Our target is an MmcQ/YjbR family DNA-binding protein: MDFIALAKQIAQELPAAEIYPFADRWDAARVREKWFALFTEHQGNAIINLKADPADAKLLCETYEGITPGYHMNKKHWISVYAHKDVNDQLLRELIIDSYLNVVASLPKAMQPVHPERFARESSSPQSVL

We start from this helical minibinder of 78 residues: MEERILKALRERYRARREGEFSSLADKELKEVLEEYFSDNTDKAIEFLIALLSFIEDSDNEEELEEDFQEFFKEFEEQ

This is the structural model for those sequences.
Amino acid sequence: MDFIALAKQIAQELPAAEIYPFADRWDAARVREKWFALFTEHQGNAIINLKADPADAKLLCETYEGITPGYHMNKKHWISVYAHKDVNDQLLRELIIDSYLNVVASLPKAMQPVHPERFARESSSPQSVL
Amino acid sequence: MEERILKALRERYRARREGEFSSLADKELKEVLEEYFSDNTDKAIEFLIALLSFIEDSDNEEELEEDFQEFFKEFEEQ
């Protein structure tokens, strides 16, 4: 499965997640109308934009060649993930799930489709790979 | 143009923090960007995506304005 297809599959499986064509060459994943992933390409390279806490974003960008500050996004809270040998499928899954949970945690409690802390215990998190 | 965009950003930021949900920029932002980028759709889309991320993810209005001004300056230099 290619990099973008895997990323979209992971995102689409998350509770209340919706992937939709935002614009030409840009797809977006949202939960309760908030983006947690964007999917695009630049110069033939697939890019997945994801949210991360600022400290985690800084560390991820310093640790992985396949991760940079967010492409055309708020760079404090967003990273870009590229197909790269240092970004394996397990890491990609953990980054997508953590982005989703960051967004869910920011929602009013009544709007949260899952308990983010409980869901995180049952799933991997980006912190487990740093 | 910059002031029109920033005014619209502030309005959308405040609305978003008051619990209103919007998946896209309002009519005013769309019209301003179409005017500014009339024949460069890809750049207009990239610009819009950045603006929406500032609306959703800036910690406060001061950060929103600083992020936009820095982005706008860098974008014009491209």

The site has a hydrophobic patch, formed by target F22, W26, W35 and M73, and a polar loop that includes H72 and N74. Helix 3 of the binder lays I45, L48, I49 and L52 against the patch, while its A50 and S53 hydrogen-bond to the loop's backbone. Further along, binder D57 forms a salt bridge with target K51.

All the structures and outcomes we will discuss are computed, not measured, and real binding may differ. Each variant is built on the best design so far, which we call the template, and is compared with it.

## Variant 1: positions 15 and 56

We begin with A to G at position 15 and E to Q at position 56. Predicted affinity increases, and both replacements enter the template. The old glutamate only grazes target K34, whereas glutamine lies against K34 and W35 and hydrogen-bonds to the W35 backbone. Binder position 15 has no lasting contact with the target, so glutamine is the likelier contributor, although the two are not tested separately.

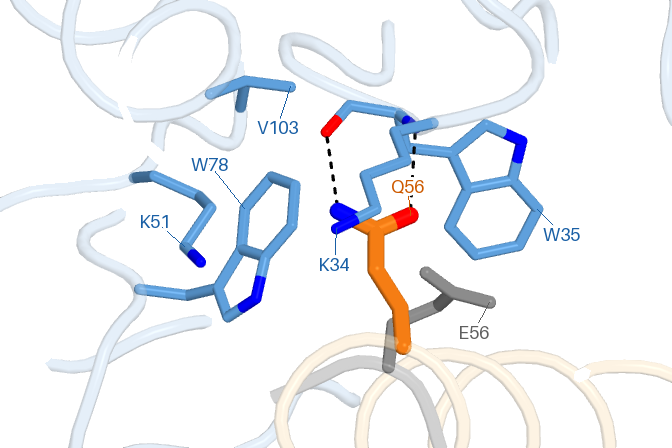
E to Q at binder position 56, with the old side chain gray, the new one orange and target residues, including K34 and W35, blue. Each close-up shows one of several predicted models, with close polar atoms joined by dashes; the text goes by what most predictions agree on, which may be fewer bonds.

## Variant 2: positions 53 and 54

Next come S to Y at position 53 and F to H at position 54. This variant is predicted to bind far worse, so the template stays. In the template, binder S53 hydrogen-bonds to the backbone of target N74, and binder F54 rests against that same residue. The variant cannot be placed reliably, leaving no new contacts to inspect. Perhaps tyrosine is too large for the space serine occupies.

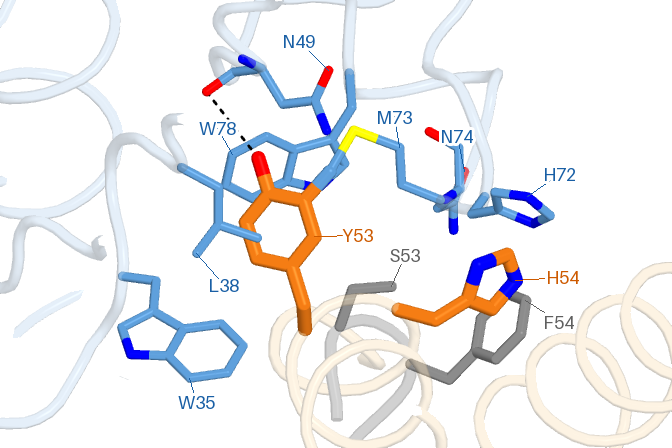
S to Y at position 53 and F to H at position 54, near target M73, N74 and W78.

## Variant 3: positions 42, 54 and 56

Now take D to K at position 42, F to N at position 54 and Q to V at position 56. Predicted affinity is much lower, and none is kept. Binder D42 had paired with target R25, which lysine could repel, and valine has no amide to bond with the backbone of target W35. With no dependable pose, these remain guesses.

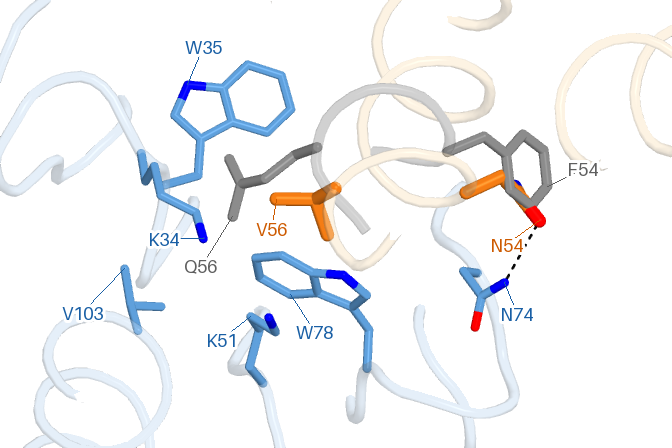
Q to V at position 56 and F to N at position 54, near target K34, W35 and N74.

## Variant 4: positions 12, 23 and 50

Here we have R to A at position 12, S to D at position 23 and A to H at position 50. The variant scores above the template and replaces it. Histidine keeps alanine's backbone hydrogen bond with target H72, adds packing against H72 and M73, and bonds to the M73 backbone. A larger, polar side chain seems to suit this loop. The other two positions make no stable target contact, but may still contribute.

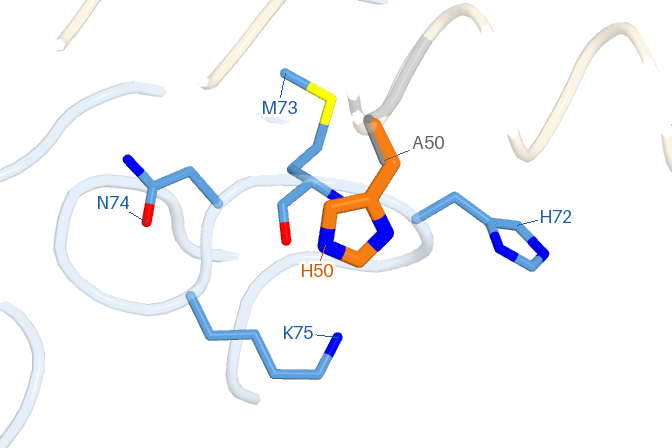
A to H at position 50, beside target H72, M73 and N74.

## Variant 5: position 41

With T to R at position 41, predicted affinity is higher, and we carry the arginine forward. Threonine had no regular partner on the target, but the long, positive arginine reaches target D24 and forms a salt bridge. The close approach between binder D42 and target D24, both negative, also disappears. One replacement thus appears to add an attraction and relieve a repulsion.

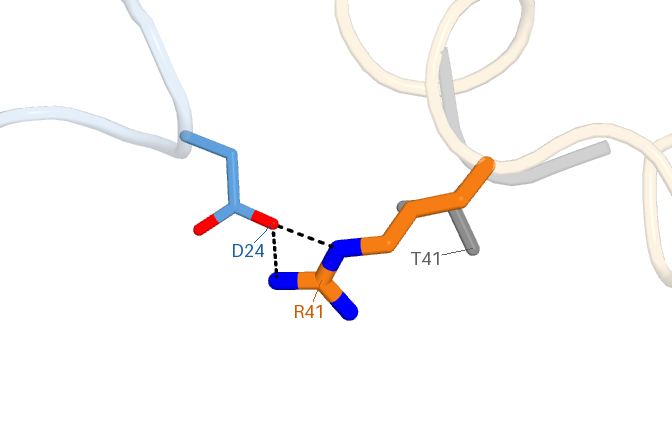
T to R at position 41, with target D24.

## Variant 6: position 53

Consider S to I at position 53. Predicted affinity decreases sharply, and serine stays. Isoleucine does touch target W35, M73 and W78, but it has no hydroxyl to bond with the N74 backbone. Nearby, binder H50 loses its backbone-to-backbone bond with target H72, and binder I49 and F54 each lose some packing. The branched side chain may be wedging the helix away from the loop.

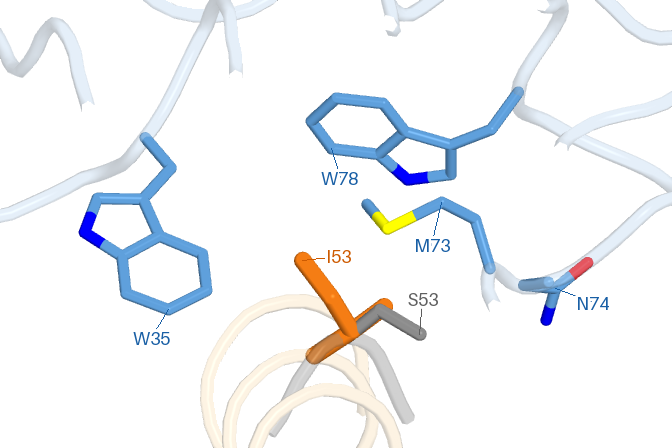
S to I at position 53, among target W35, M73, N74 and W78.

## Variant 7: position 56

The replacement is Q to W at position 56. It scores far below the template and is dropped. Glutamine had fitted against target K34 and W35 while bonding to the W35 backbone. Tryptophan yields no trustworthy pose, so we can only infer that its large, rigid ring fits poorly here.

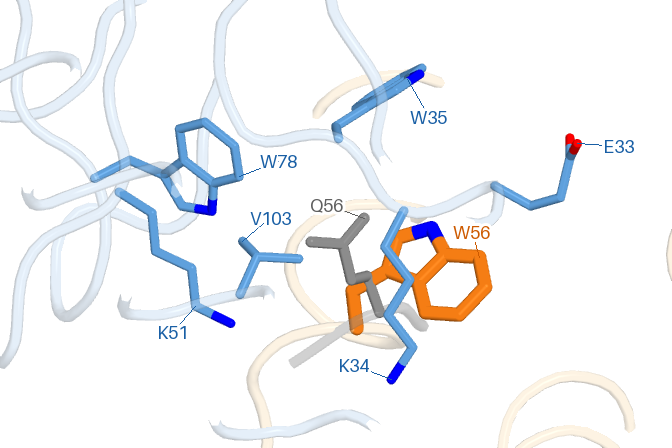
Q to W at position 56, near target K34 and W35.

## Variant 8: position 16

Over in helix 1, we have R to E at position 16. Predicted affinity is far lower, so arginine remains. Neither residue holds a contact with the target. Elsewhere, binder H50 and D57 lose hydrogen bonds to target M73 and N74, respectively, though D57 gains some packing. The charge reversal may act indirectly, or through repulsion from target E33, but the contacts do not settle it.

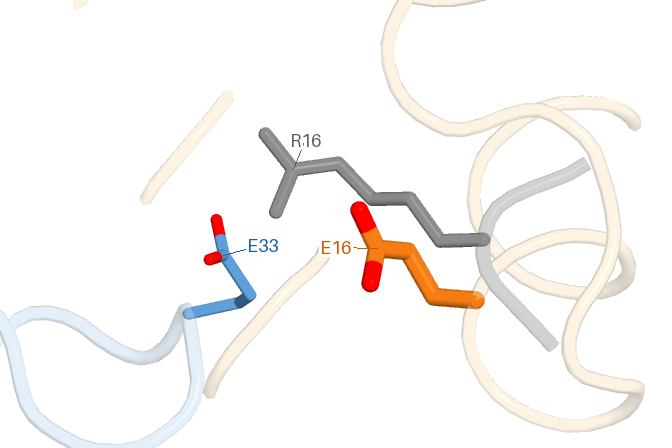
R to E at position 16, with target E33.

## Variant 9: positions 48, 49 and 57

This variant combines L to I at position 48, I to F at position 49 and D to H at position 57. It is predicted to bind much worse and is set aside. Binder position 48 still meets target F22, but phenylalanine at 49 trades target W35 and L38 for H72 and M73. Histidine at 57 hydrogen-bonds to target K51, giving up aspartate's salt bridge there and its bonds to N74 and W78. Either disruption could be costly.

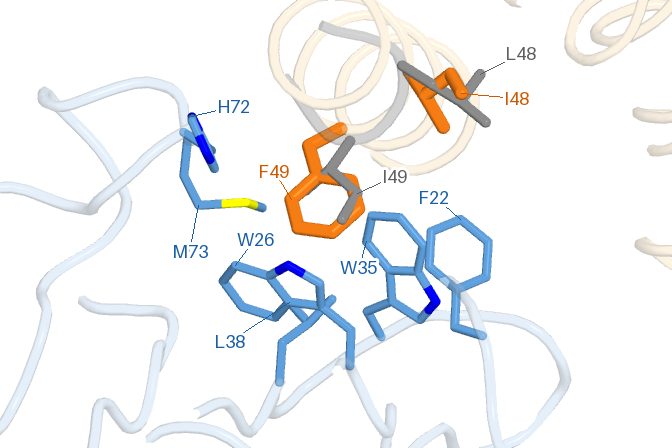
I to F at position 49 and L to I at position 48, near target F22, W26 and W35.

## Variant 10: positions 45, 52 and 53

Now we see I to R at position 45, L to Y at position 52 and S to W at position 53. Predicted affinity decreases steeply, and the template is unchanged. Binder I45 had covered target A23 and W26, and binder L52 had covered target F22 and W35. The new pose is uncertain, but added charge and bulk plausibly disturb this closely fitted face.

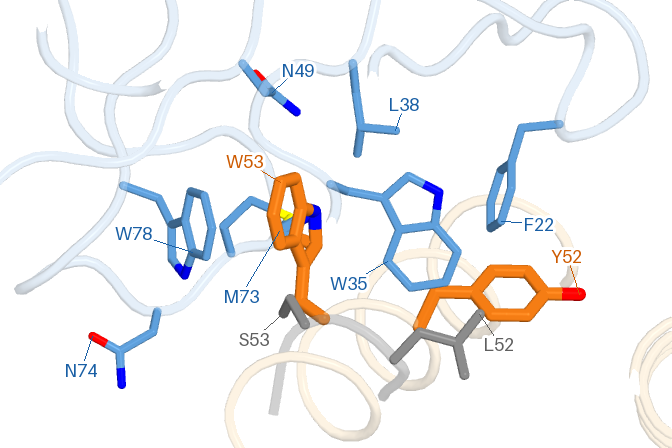
S to W at position 53 and L to Y at position 52, near target F22, W35 and M73.

## Variant 11: positions 46, 50 and 56

Take E to T at position 46, H to D at position 50 and Q to E at position 56. Predicted affinity is about the same, and we keep the template. Threonine loses a hydrogen bond to target H72 but picks up contact with W26. Aspartate and glutamate preserve the bonds to the backbones of target H72, M73 and W35. Those bonds may matter more than which residue supplies them, or gains and losses may cancel.

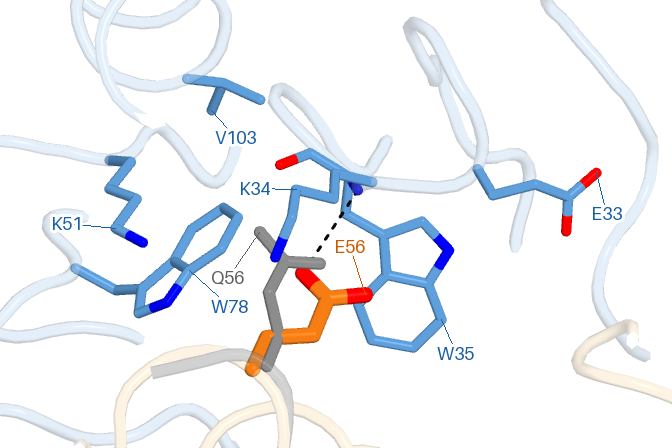
Q to E at position 56, beside target K34 and W35.

## Variant 12: position 48

With L to N at position 48, the design is predicted to bind worse, and leucine is retained. Leucine sits against the ring of target F22, which asparagine hardly reaches. A polar amide is probably a poor substitute for hydrocarbon against this aromatic surface.

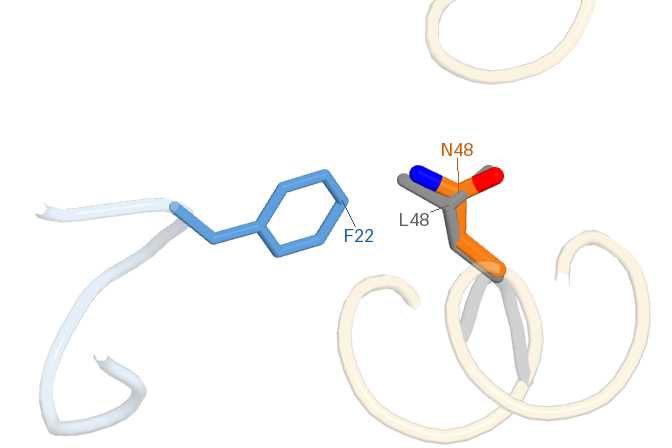
L to N at position 48, with target F22.

## Variant 13: positions 46 and 57

Next are E to A at position 46 and D to N at position 57. The pair scores far below the template and is discarded. Alanine cannot make glutamate's hydrogen bond to target H72. Asparagine leaves target K51, N74 and W78 for K34 and W35, and the whole binder shifts, losing contacts with target F22, A23 and D24. This suggests that the charge at 57 helps position the helix, though alanine may share the responsibility.

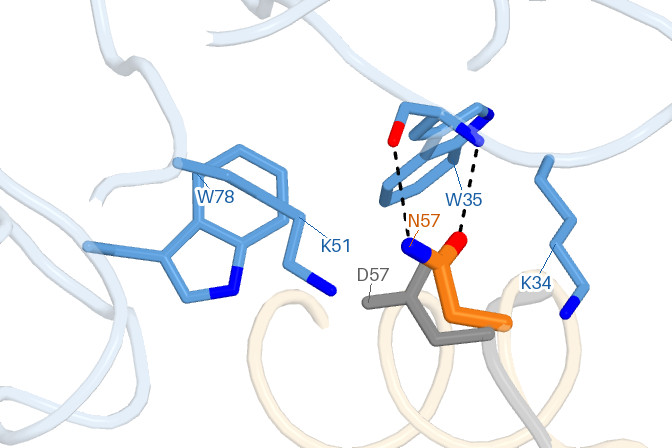
D to N at position 57, with the old binder overlaid on the new pose, near target K34, W35, K51 and W78.

## Variant 14: positions 42, 46 and 54

Here the replacements are D to E at position 42, E to Q at position 46 and F to I at position 54. Predicted affinity increases, and all three join the template. Position 42 loses its salt bridge with target R25, position 46 touches target H72 without its former hydrogen bond, and position 54 still meets target N74. Binder I45 now reaches target D24, and binder S53 exchanges target M73 for W78. These contacts do not clearly explain the gain.

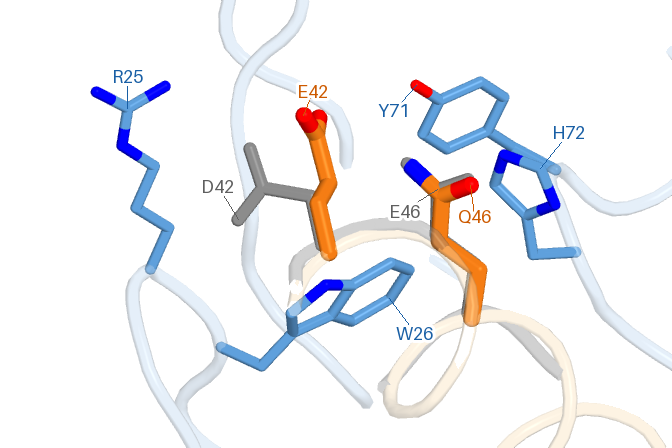
E to Q at position 46 and D to E at position 42, near target R25, W26 and H72.

## Variant 15: positions 2, 14 and 71

We turn to E to K at position 2, R to A at position 14 and F to Y at position 71. Predicted affinity is lower, so the template stands. None of these binder positions consistently touches the target, before or after, and the contacts offer no explanation.

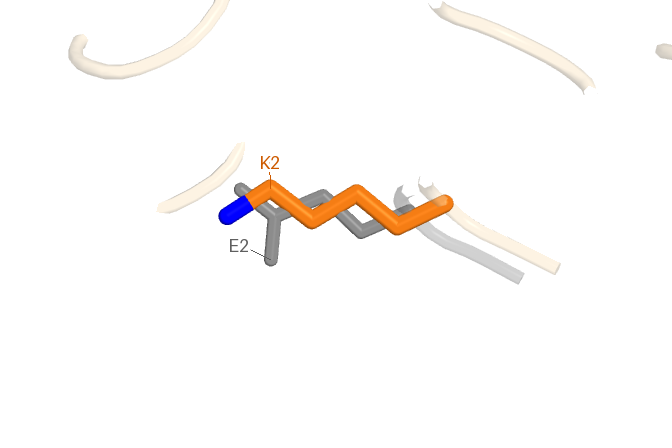
E to K at position 2, with no target residue close enough to show.

## Variant 16: positions 13 and 17

With Y to D at position 13 and R to P at position 17, predicted affinity decreases greatly, and neither is adopted. Both lie in binder helix 1, without persistent target contacts in either form. Proline lacks the backbone hydrogen that a helix uses for bonding, so damage to the binder's fold is one possibility.

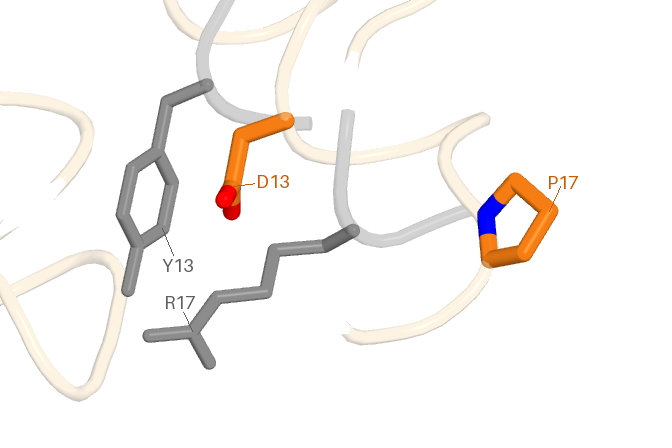
Y to D at position 13 and R to P at position 17, with no target residue in range.

## Variant 17: positions 16, 17 and 22

This variant carries R to N at position 16, R to P at position 17 and S to Y at position 22. It is predicted to bind far worse and is left behind. Again, neither old nor new residues engage the target. Proline and the loss of binder R16 are both suspects from earlier variants, but we cannot separate them here.

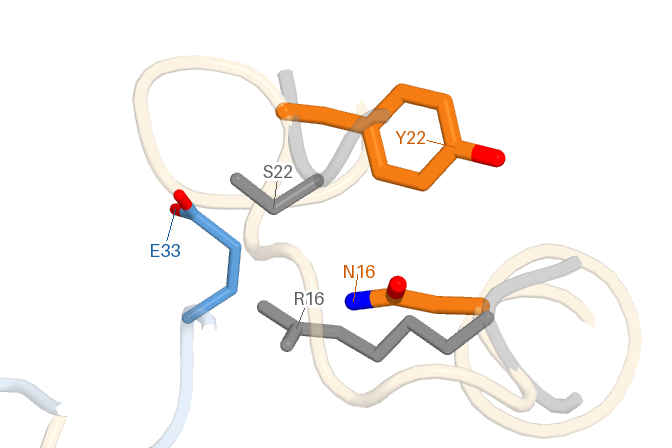
S to Y at position 22 and R to N at position 16, with target E33.

## Variant 18: position 13

Now consider Y to D at position 13 alone. It scores far below the template, and tyrosine stays. So this replacement from variant 16 is damaging even without the proline. Neither side chain has a stable target contact, and one possibility is that the aromatic ring supports the binder's own fold.

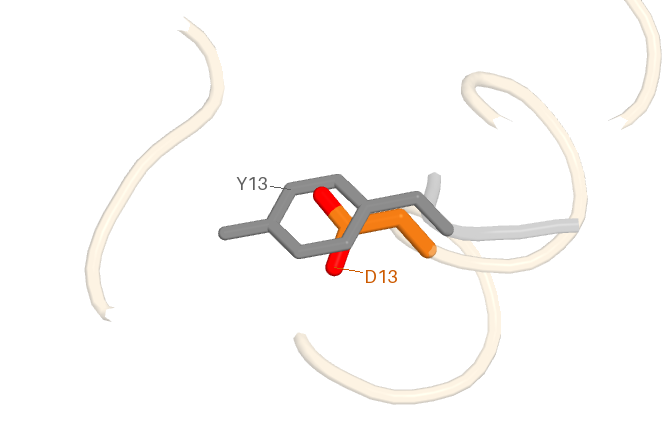
Y to D at position 13, with no target residue nearby.

## The resulting design

The best design overall is variant 14, which is predicted to bind far better than the start. It also carries the replacements from variants 1, 4 and 5.

Here is its sequence: MEERILKALREAYRGRREGEFSDLADKELKEVLEEYFSDNREKAIQFLIHLLSIIQDSDNEEELEEDFQEFFKEFEEQ

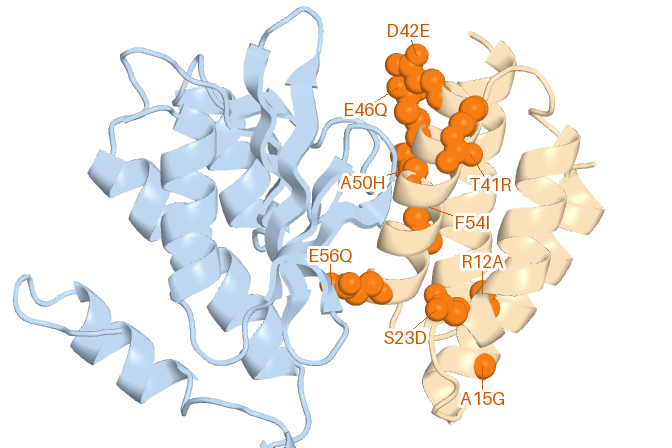
The whole complex, with the target pale blue, the binder pale orange and side chains that differ from the start as orange spheres.

So what does this target want? The predictions favor a helix with a hydrophobic middle and polar anchors at both ends. Binder I45, L48, I49 and L52 cover the patch around target F22, W26 and W35. At one end, arginine at 41 pairs with target D24. At the other, aspartate at 57 links target K51, N74 and W78, while binder D67 on helix 4 pairs with target K76.

They also favor hydrogen bonds to the target's backbone, from a small serine at 53 and from polar residues at 50 and 56, here histidine and glutamine. Glutamine at 46 and isoleucine at 54 rest against the target's loop, though their benefit is seen only together with glutamate at 42.

The predictions argue against bulk at 53, tryptophan at 56, a small polar residue at 48 and, less directly, losing the charge at 57. They also favor keeping binder Y13 and R16, because even a residue with no lasting target contact can be costly to replace.